Researcher: How does a binder grip a helical surface that mixes small nonpolar patches with charges of both signs? The target is the bacterial CRISPR-associated endoribonuclease Cas2.

Target sequence: MSVEKTPNLILVYDIVDDRKRTKIADVCLDYGLDRIQYSAFVGWLIPAKQQELFTKIRRILGKSPGNVQLLPICADDWKKRRVIDQPDKG

Starting minibinder: SESEYLEFLEEYVEALIELRRQNKREGMSNPEIQENLRILFESLQSDFEEEFGGSPSERSQQIFKALEKAIDNGASEEELERIYELVEAAQ

In silico complex, binder last:
């Protein structure tokens, strides 16, 4: 198994139902993803686990209004990402 | 219930098809694709045992066994699509 071939991912969503949004965030944390925005997670999962995660999210969302995107990111592009992080001290 | 079981099964067969298509677009070899599908199927099998304790009817059991056989035989897209159709028809 090559560590460099296992994709990073970003998961982003916009979900209307508060309870479902909370459940989806909890599932992302259970899979070991890091929360980077209110509705955005990043991490590292092999392809079968990425599909498993997305399937679980699809089930939680059901027919409720929303948008969910899982974008696999290769290691090279992940290293090139640009970040501005200025935390609110308050 | 059998209705919840079949919805779960439909979603997981769909997930297997999506994973196969994604791996093929990424240029993975057939053995690599088959290994990824096996890993996902084993997760499905574990989830089903935890959630349902087994198939709730003869019909659902037959469909699940057909899926298991398809995974064992290399999980061609055509075989997976046929199983997806069986799940839809059972609903």
């Amino acid at each position: 198994m090559s560590v460099e071939k296992t994709p990073n991912l970003i998961l982003v969503y916009d979900i209307v139902d508060d309870r479902k949004r909370t459940k989806i965030a909890d599932v992302c944390l259970d899979y070991g993803l890091d929360r980077i925005q209110y509705s955005a997670f990043v991490g590292w999962l092999i392809p079968a686990k990425q599909q498993e995660l997305f399937t679980k999210i699809r089930r939680i969302l059901g027919k409720s209004p929303g948008n969910v995107q899982l974008l696999p990111i290769c290691a090279d592009d992940w290293k090139k990402r640009r970040v501005i992080d200025q935390p609110d001290k308050g | 219930s059998e209705s919840e079981y079949l919805e779960f099964l439909e979603e997981y067969v769909e997930a297997l098809i999506e994973l196969r298509r994604q791996n093929k677009r990424e240029g993975m070899s057939n053995p690599e694709i088959q290994e990824n599908l096996r890993i996902l199927f084993e997760s499905l099998q574990s989830d089903f045992e935890e959630e349902f304790g087994g198939s709730p009817s003869e019909r659902s059991q037959q469909i699940f066994k057909a899926l298991e056989k398809a995974i064992d035989n290399g999980a061609s897209e055509e075989e997976l699509e046929r199983i997806y159709e069986l799940v839809e028809a059972a609903q």

Modeller: It has to fit the patches while accommodating the charges, here mainly through its first two helices. All structures and binding changes we discuss are computed, with no laboratory measurement behind them.

Researcher: What about p.Phe8Asp with p.Ile39Phe? Binder Phe8, in helix 1, rests on target Arg59, and Ile39, in helix 2, on target Ala48.

Modeller: The pair is predicted to be harmful. No reliable pose emerges, so the contacts offer no explanation.

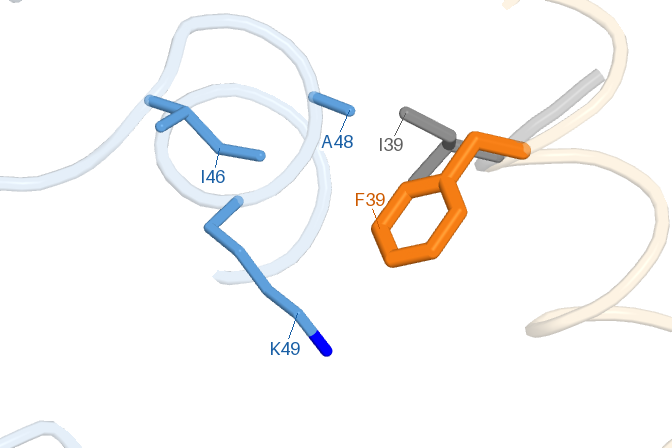
Mutation p.Ile39Phe overlaid on the earlier pose, with the old side chain gray, the new orange, and target Ile46, Ala48 and Lys49 blue. Throughout, dashed lines are the polar contacts of just the one model drawn; some don't hold up in repeat predictions, and the text doesn't count them.

Researcher: And p.Glu11Trp with p.Leu19Lys? In helix 1, Glu11 forms a salt bridge with target Arg59, and Leu19 contacts target Pro47, Ala48 and Gln51.

Modeller: Expect a weaker binder, with uncertain placement. Losing an ion pair or charging a nonpolar contact could each be costly.

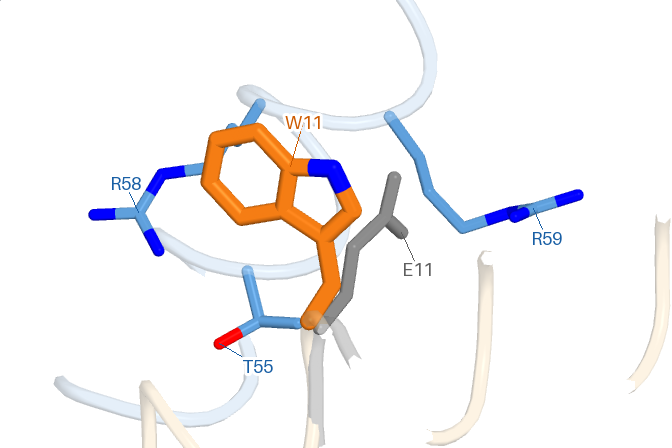
Mutation p.Glu11Trp overlaid on the earlier pose, near target Thr55, Arg58 and Arg59.

Researcher: What of p.Ala15Leu with p.Ile39Met? Helix 1's Ala15 lies against target Gln51 and Thr55, and Ile39 against target Ala48.

Modeller: The calculation disfavors them and finds no dependable pose. Leucine may crowd the site, though methionine could also contribute.

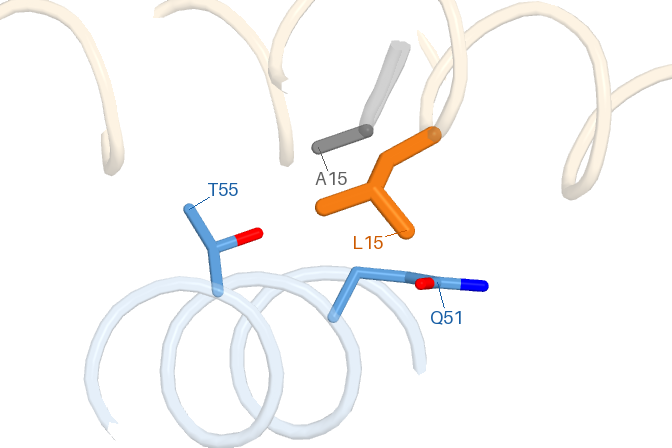
Mutation p.Ala15Leu beside target Gln51 and Thr55.

Researcher: Take p.Leu19Glu alone, replacing the leucine on target Pro47, Ala48 and Gln51.

Modeller: It is predicted to be deleterious. The pose is uncertain, but this largely nonpolar patch probably cannot repay stripping water from a carboxylate.

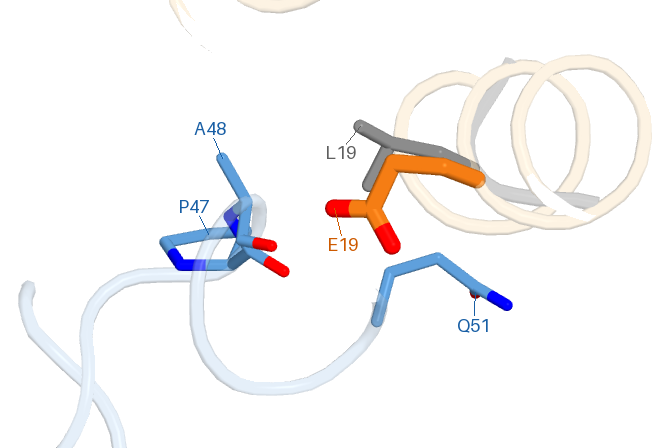
Mutation p.Leu19Glu overlaid on the earlier pose, by target Pro47, Ala48 and Gln51.

Researcher: How about p.Tyr12Val, where helix 1 leans on target Thr55?

Modeller: That is predicted to destabilize the complex, leaving no trustworthy pose. This design may depend on the ring's reach.

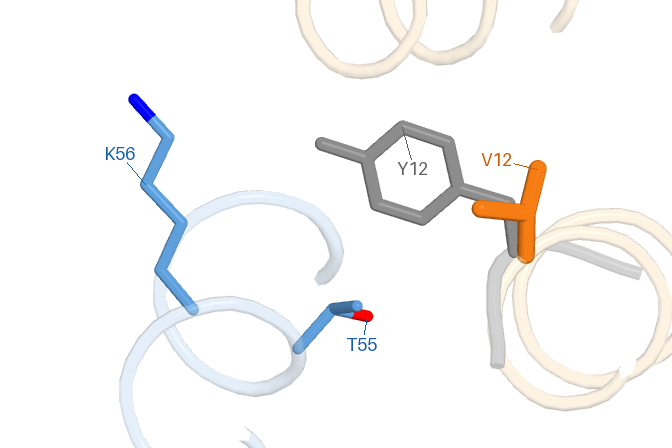
Mutation p.Tyr12Val near target Thr55 and Lys56.

Researcher: And p.Leu19Tyr with p.Met28Tyr? Leu19 covers the patch around target Pro47, which Met28, in a binder loop, only grazes.

Modeller: This variant is expected to be a weaker binder, and its position is unresolved. A ring may fit poorly in Leu19's place, but the mutations aren't separated here.

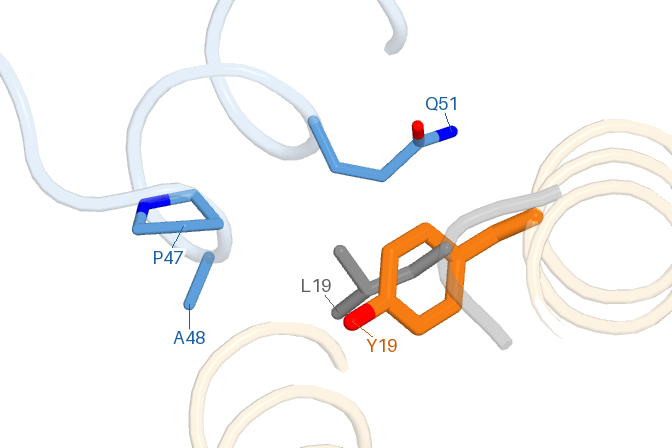
Mutation p.Leu19Tyr by target Pro47, Ala48 and Gln51.

Researcher: What does p.Asn36Gln do? That helix 2 asparagine hardly reaches target Pro47 and Ala48.

Modeller: It is predicted to stabilize the complex greatly and becomes the best design so far. Gln36 nestles against both residues and hydrogen-bonds to the backbone of target Ala48. One extra methylene apparently brings the amide within range.

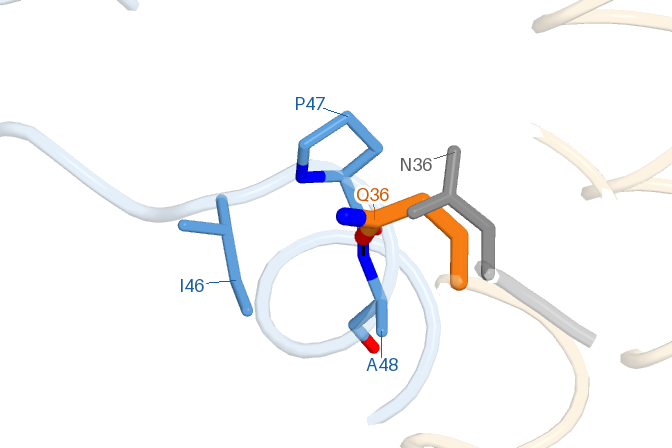
Mutation p.Asn36Gln against target Ile46, Pro47 and Ala48.

Researcher: From there, what about p.Gln36Glu with p.Glu51Asp? Gln36 makes those contacts, while binder Glu51, in helix 2, brushes target Arg59.

Modeller: They are strongly disfavored by the calculation. Yet Glu36 keeps the packing and hydrogen bond, and Asp51 forms a salt bridge with target Arg59. Binder Ser43 loses a hydrogen bond to target Lys49, but a like-charge contact disappears too. The contacts don't explain so large a drop; burying Glu36's charge is one possibility.

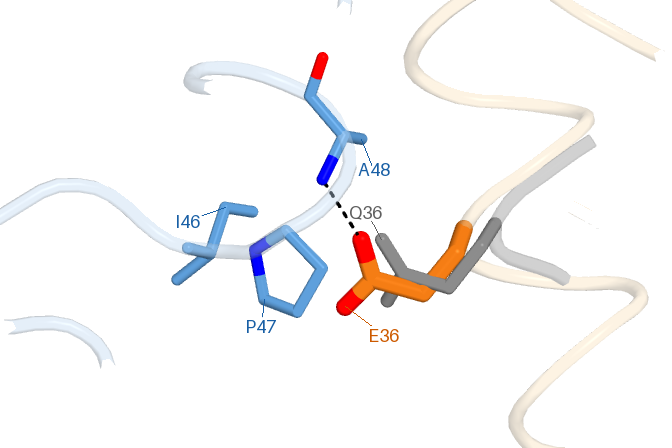
Mutation p.Gln36Glu against target Ile46, Pro47 and Ala48.

Researcher: And p.Glu11Asp with p.Ser43Leu? Glu11 pairs with target Arg59; Ser43, in helix 2, hydrogen-bonds to target Lys49 and Glu52.

Modeller: Together they are predicted to be beneficial, and both carry forward. Asp11 keeps the salt bridge and adds packing on Arg59. Leu43 lies against Lys49 and Glu52, although binder Gln36 loses its packing on target Ala48. Leucine may suit the carbon stems of those charged residues, but either mutation could supply the gain.

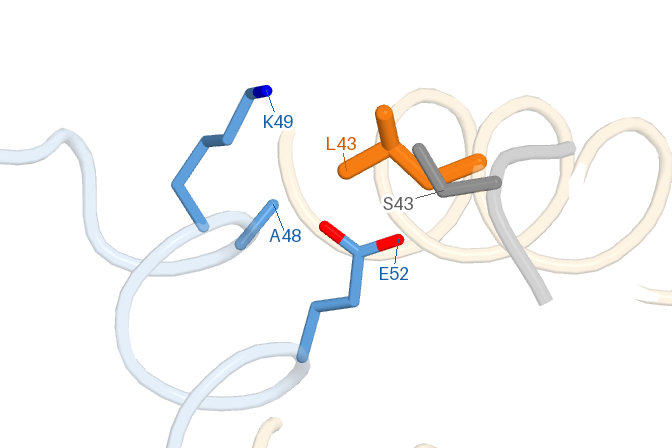
Mutation p.Ser43Leu beside target Ala48, Lys49 and Glu52.

Researcher: What of p.Glu26Gln with p.Glu49Asp? Helix 1's Glu26 skims target Pro72, and helix 2's Glu49 has no persistent contact.

Modeller: The prediction is neutral, so neither is kept. Contacts stay much the same, as might be expected for conservative, peripheral changes.

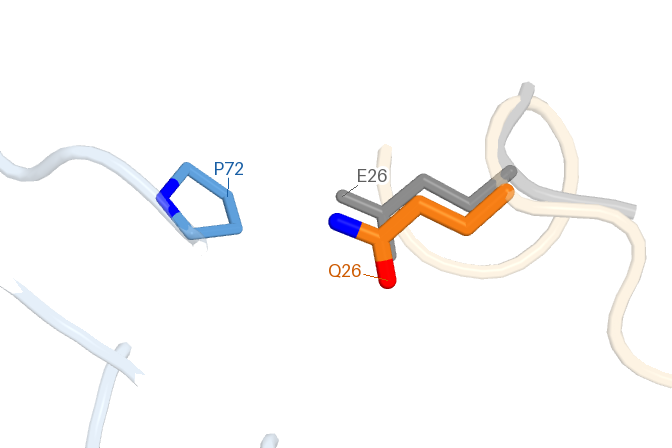
Mutation p.Glu26Gln near target Pro72.

Researcher: How about p.Leu16His with p.Met28Tyr? Leu16, in helix 1, makes no lasting target contact, and Met28 grazes target Pro47.

Modeller: A much weaker binder is expected, without a credible pose. Histidine might disturb the binder's own packing.

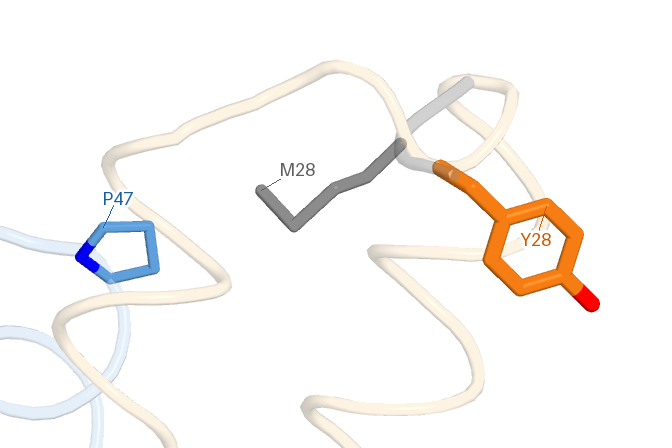
Mutation p.Met28Tyr overlaid on the earlier pose, near target Pro47.

Researcher: Now p.Tyr12Val with p.Gln34Asn? Tyr12 rests on target Thr55, while helix 2's Gln34 has no regular partner on the target.

Modeller: This time the result is predicted to be harmless, though neither mutation is adopted. Neither new residue holds a target contact, and binder Phe8 slips off target Arg59. Perhaps the improved interface can spare contacts the starting design could not.

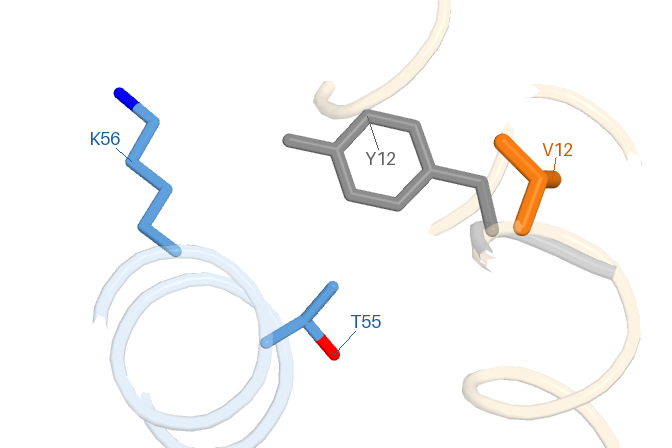
Mutation p.Tyr12Val near target Thr55 and Lys56.

Researcher: What about p.Met28Tyr alone, at the fringe of target Pro47?

Modeller: It is predicted to be neutral and isn't retained, although the ring now lies against Pro47. That points to p.Leu16His, alone or in combination, as the trouble in their shared variant.

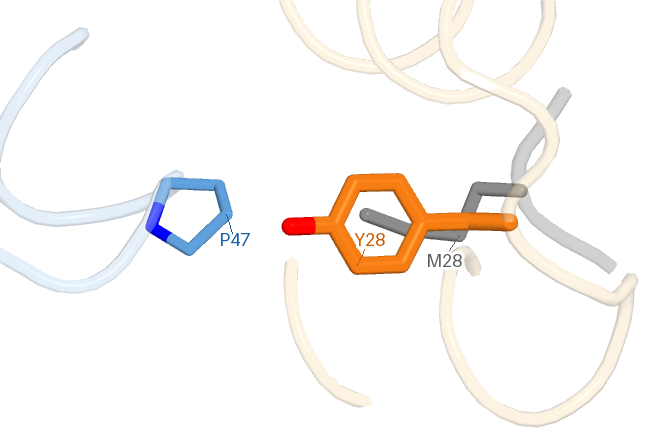
Mutation p.Met28Tyr beside target Pro47.

Researcher: And p.Ala15Val, against target Gln51 and Thr55?

Modeller: The prediction is severely deleterious, with no settled pose. Valine's branch probably doesn't fit, consistent with the earlier leucine variant, and it also suits helices less well.

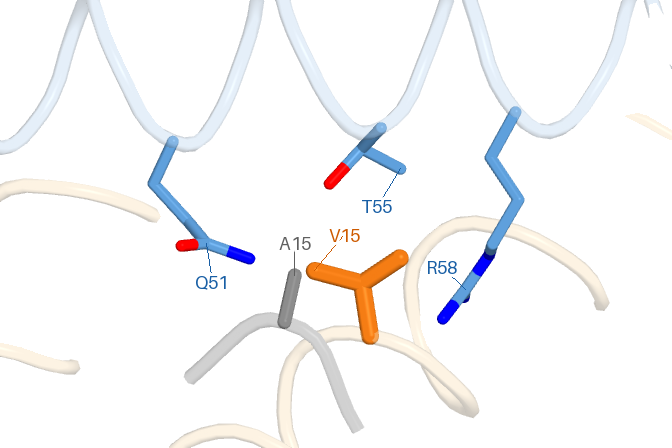
Mutation p.Ala15Val near target Gln51, Thr55 and Arg58.

Researcher: Consider p.Phe8Glu with p.Gln36Ala. Phe8 lies on target Arg59; Gln36 touches target Pro47 and bonds to the Ala48 backbone.

Modeller: They are predicted to destabilize the complex badly, and placement is unreliable. Alanine cannot make that side-chain hydrogen bond, though losing the ring may matter too.

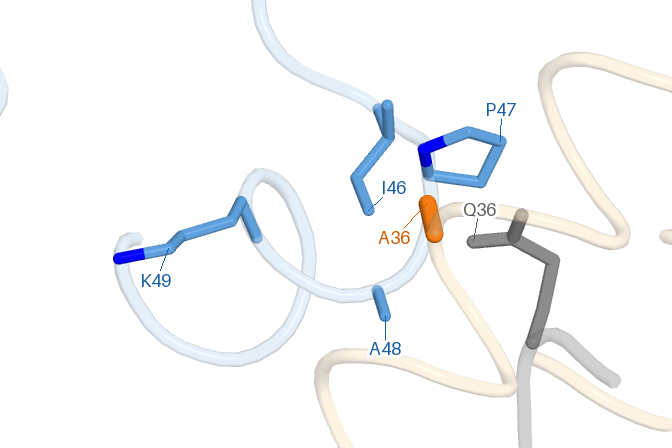
Mutation p.Gln36Ala overlaid on the earlier pose, by target Ile46, Pro47, Ala48 and Lys49.

Researcher: What of p.Glu7Ile with p.Leu43Lys? Helix 1's Glu7 is marginally in contact with target Arg59, and Leu43 covers target Lys49 and Glu52.

Modeller: The calculation heavily disfavors the pair and gives no convincing pose. The new lysine might repel target Lys49, but its share is unknown.

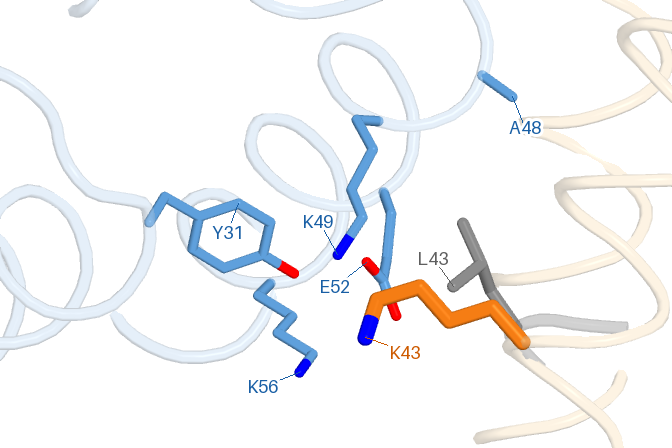
Mutation p.Leu43Lys overlaid on the earlier pose, near target Lys49, Glu52 and Lys56.

Researcher: And p.Leu19Gly with p.Ile39Leu? Leu19 meets target Pro47, Ala48 and Gln51; Ile39 meets target Ile46 and Ala48.

Modeller: Those are predicted to be very harmful, with the pose in doubt. Glycine removes a nonpolar side chain and may loosen the helix; the leucine's effect can't be separated.

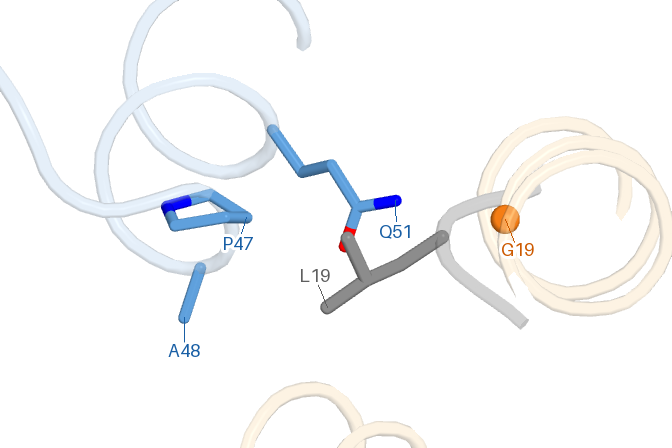
Mutation p.Leu19Gly by target Pro47, Ala48 and Gln51.

Researcher: How about p.Leu40Met with p.Leu43Arg? In helix 2, Leu40 sits on target Gln51 and Glu52, and Leu43 on target Lys49 and Glu52.

Modeller: This is expected to be a far weaker binder. Met40 keeps only Gln51, and Arg43 touches Glu52 but brings positive charge close to Lys49. Repulsion and lost packing plausibly outweigh binder Gln36 regaining its packing on target Ala48.

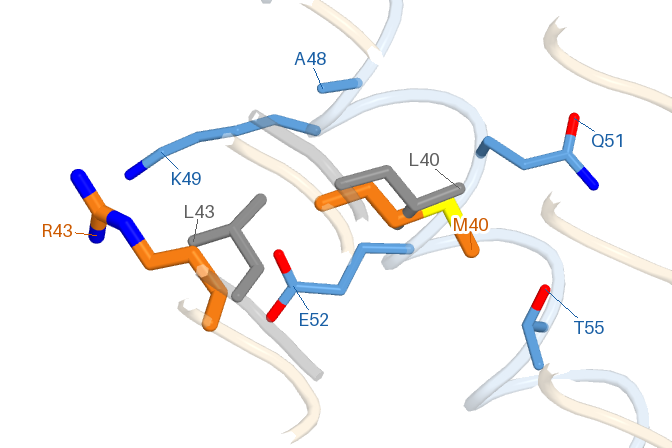
Mutations p.Leu40Met and p.Leu43Arg near target Lys49, Gln51 and Glu52.

Researcher: What about p.Met28Tyr with p.Ser60Ala? Met28 grazes target Pro47, and Ser60, in helix 3, has no sustained target contact.

Modeller: The combination is predicted to be helpful, and both are kept. Tyr28 lies against target Lys5 and Pro47, binder Gln36 packs against target Ala48 again, and binder Glu51 gains a salt bridge to target Arg59. Ala60 makes no steady contact. Since the tyrosine alone is neutral, alanine may help indirectly by steadying its helix, but it isn't tested alone.

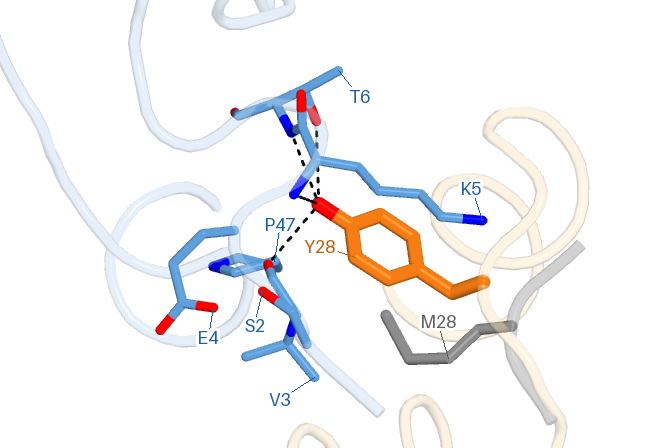
Mutation p.Met28Tyr near target Lys5, Thr6 and Pro47.

Researcher: Which design is best overall?

Modeller: That one, carrying p.Glu11Asp, p.Met28Tyr, p.Asn36Gln, p.Ser43Leu and p.Ser60Ala. It is predicted to bind far better than the start, with a confidently modelled interface.

Final sequence: SESEYLEFLEDYVEALIELRRQNKREGYSNPEIQEQLRILFELLQSDFEEEFGGSPSERAQQIFKALEKAIDNGASEEELERIYELVEAAQ

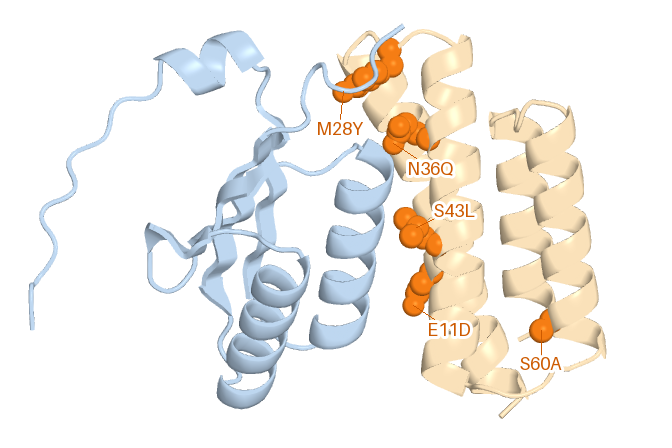
The final complex, with the target pale blue, the binder pale orange and side chains that differ from the start as orange spheres.

Researcher: So what does this target want from a binder?

Modeller: The predictions favor close packing around target Pro47 and Ala48, using binder Leu19, Ile39 and especially Gln36, whose neutral amide reaches the backbone. They favor a small Ala15 against target Gln51 and Thr55, and leucines at binder positions 40 and 43 along the helix bearing target Lys49 and Glu52. Acidic binder residues complete the modelled interface: Asp11 and Glu51 pair with target Arg59, Glu18 with Arg58, and Asp47 with Lys56. On the binder, avoid charge at 19, bulk at 15 and, with less certainty because the mutations come in pairs, positive charge at 43, shortening or charging Gln36, and a polar replacement for Leu16.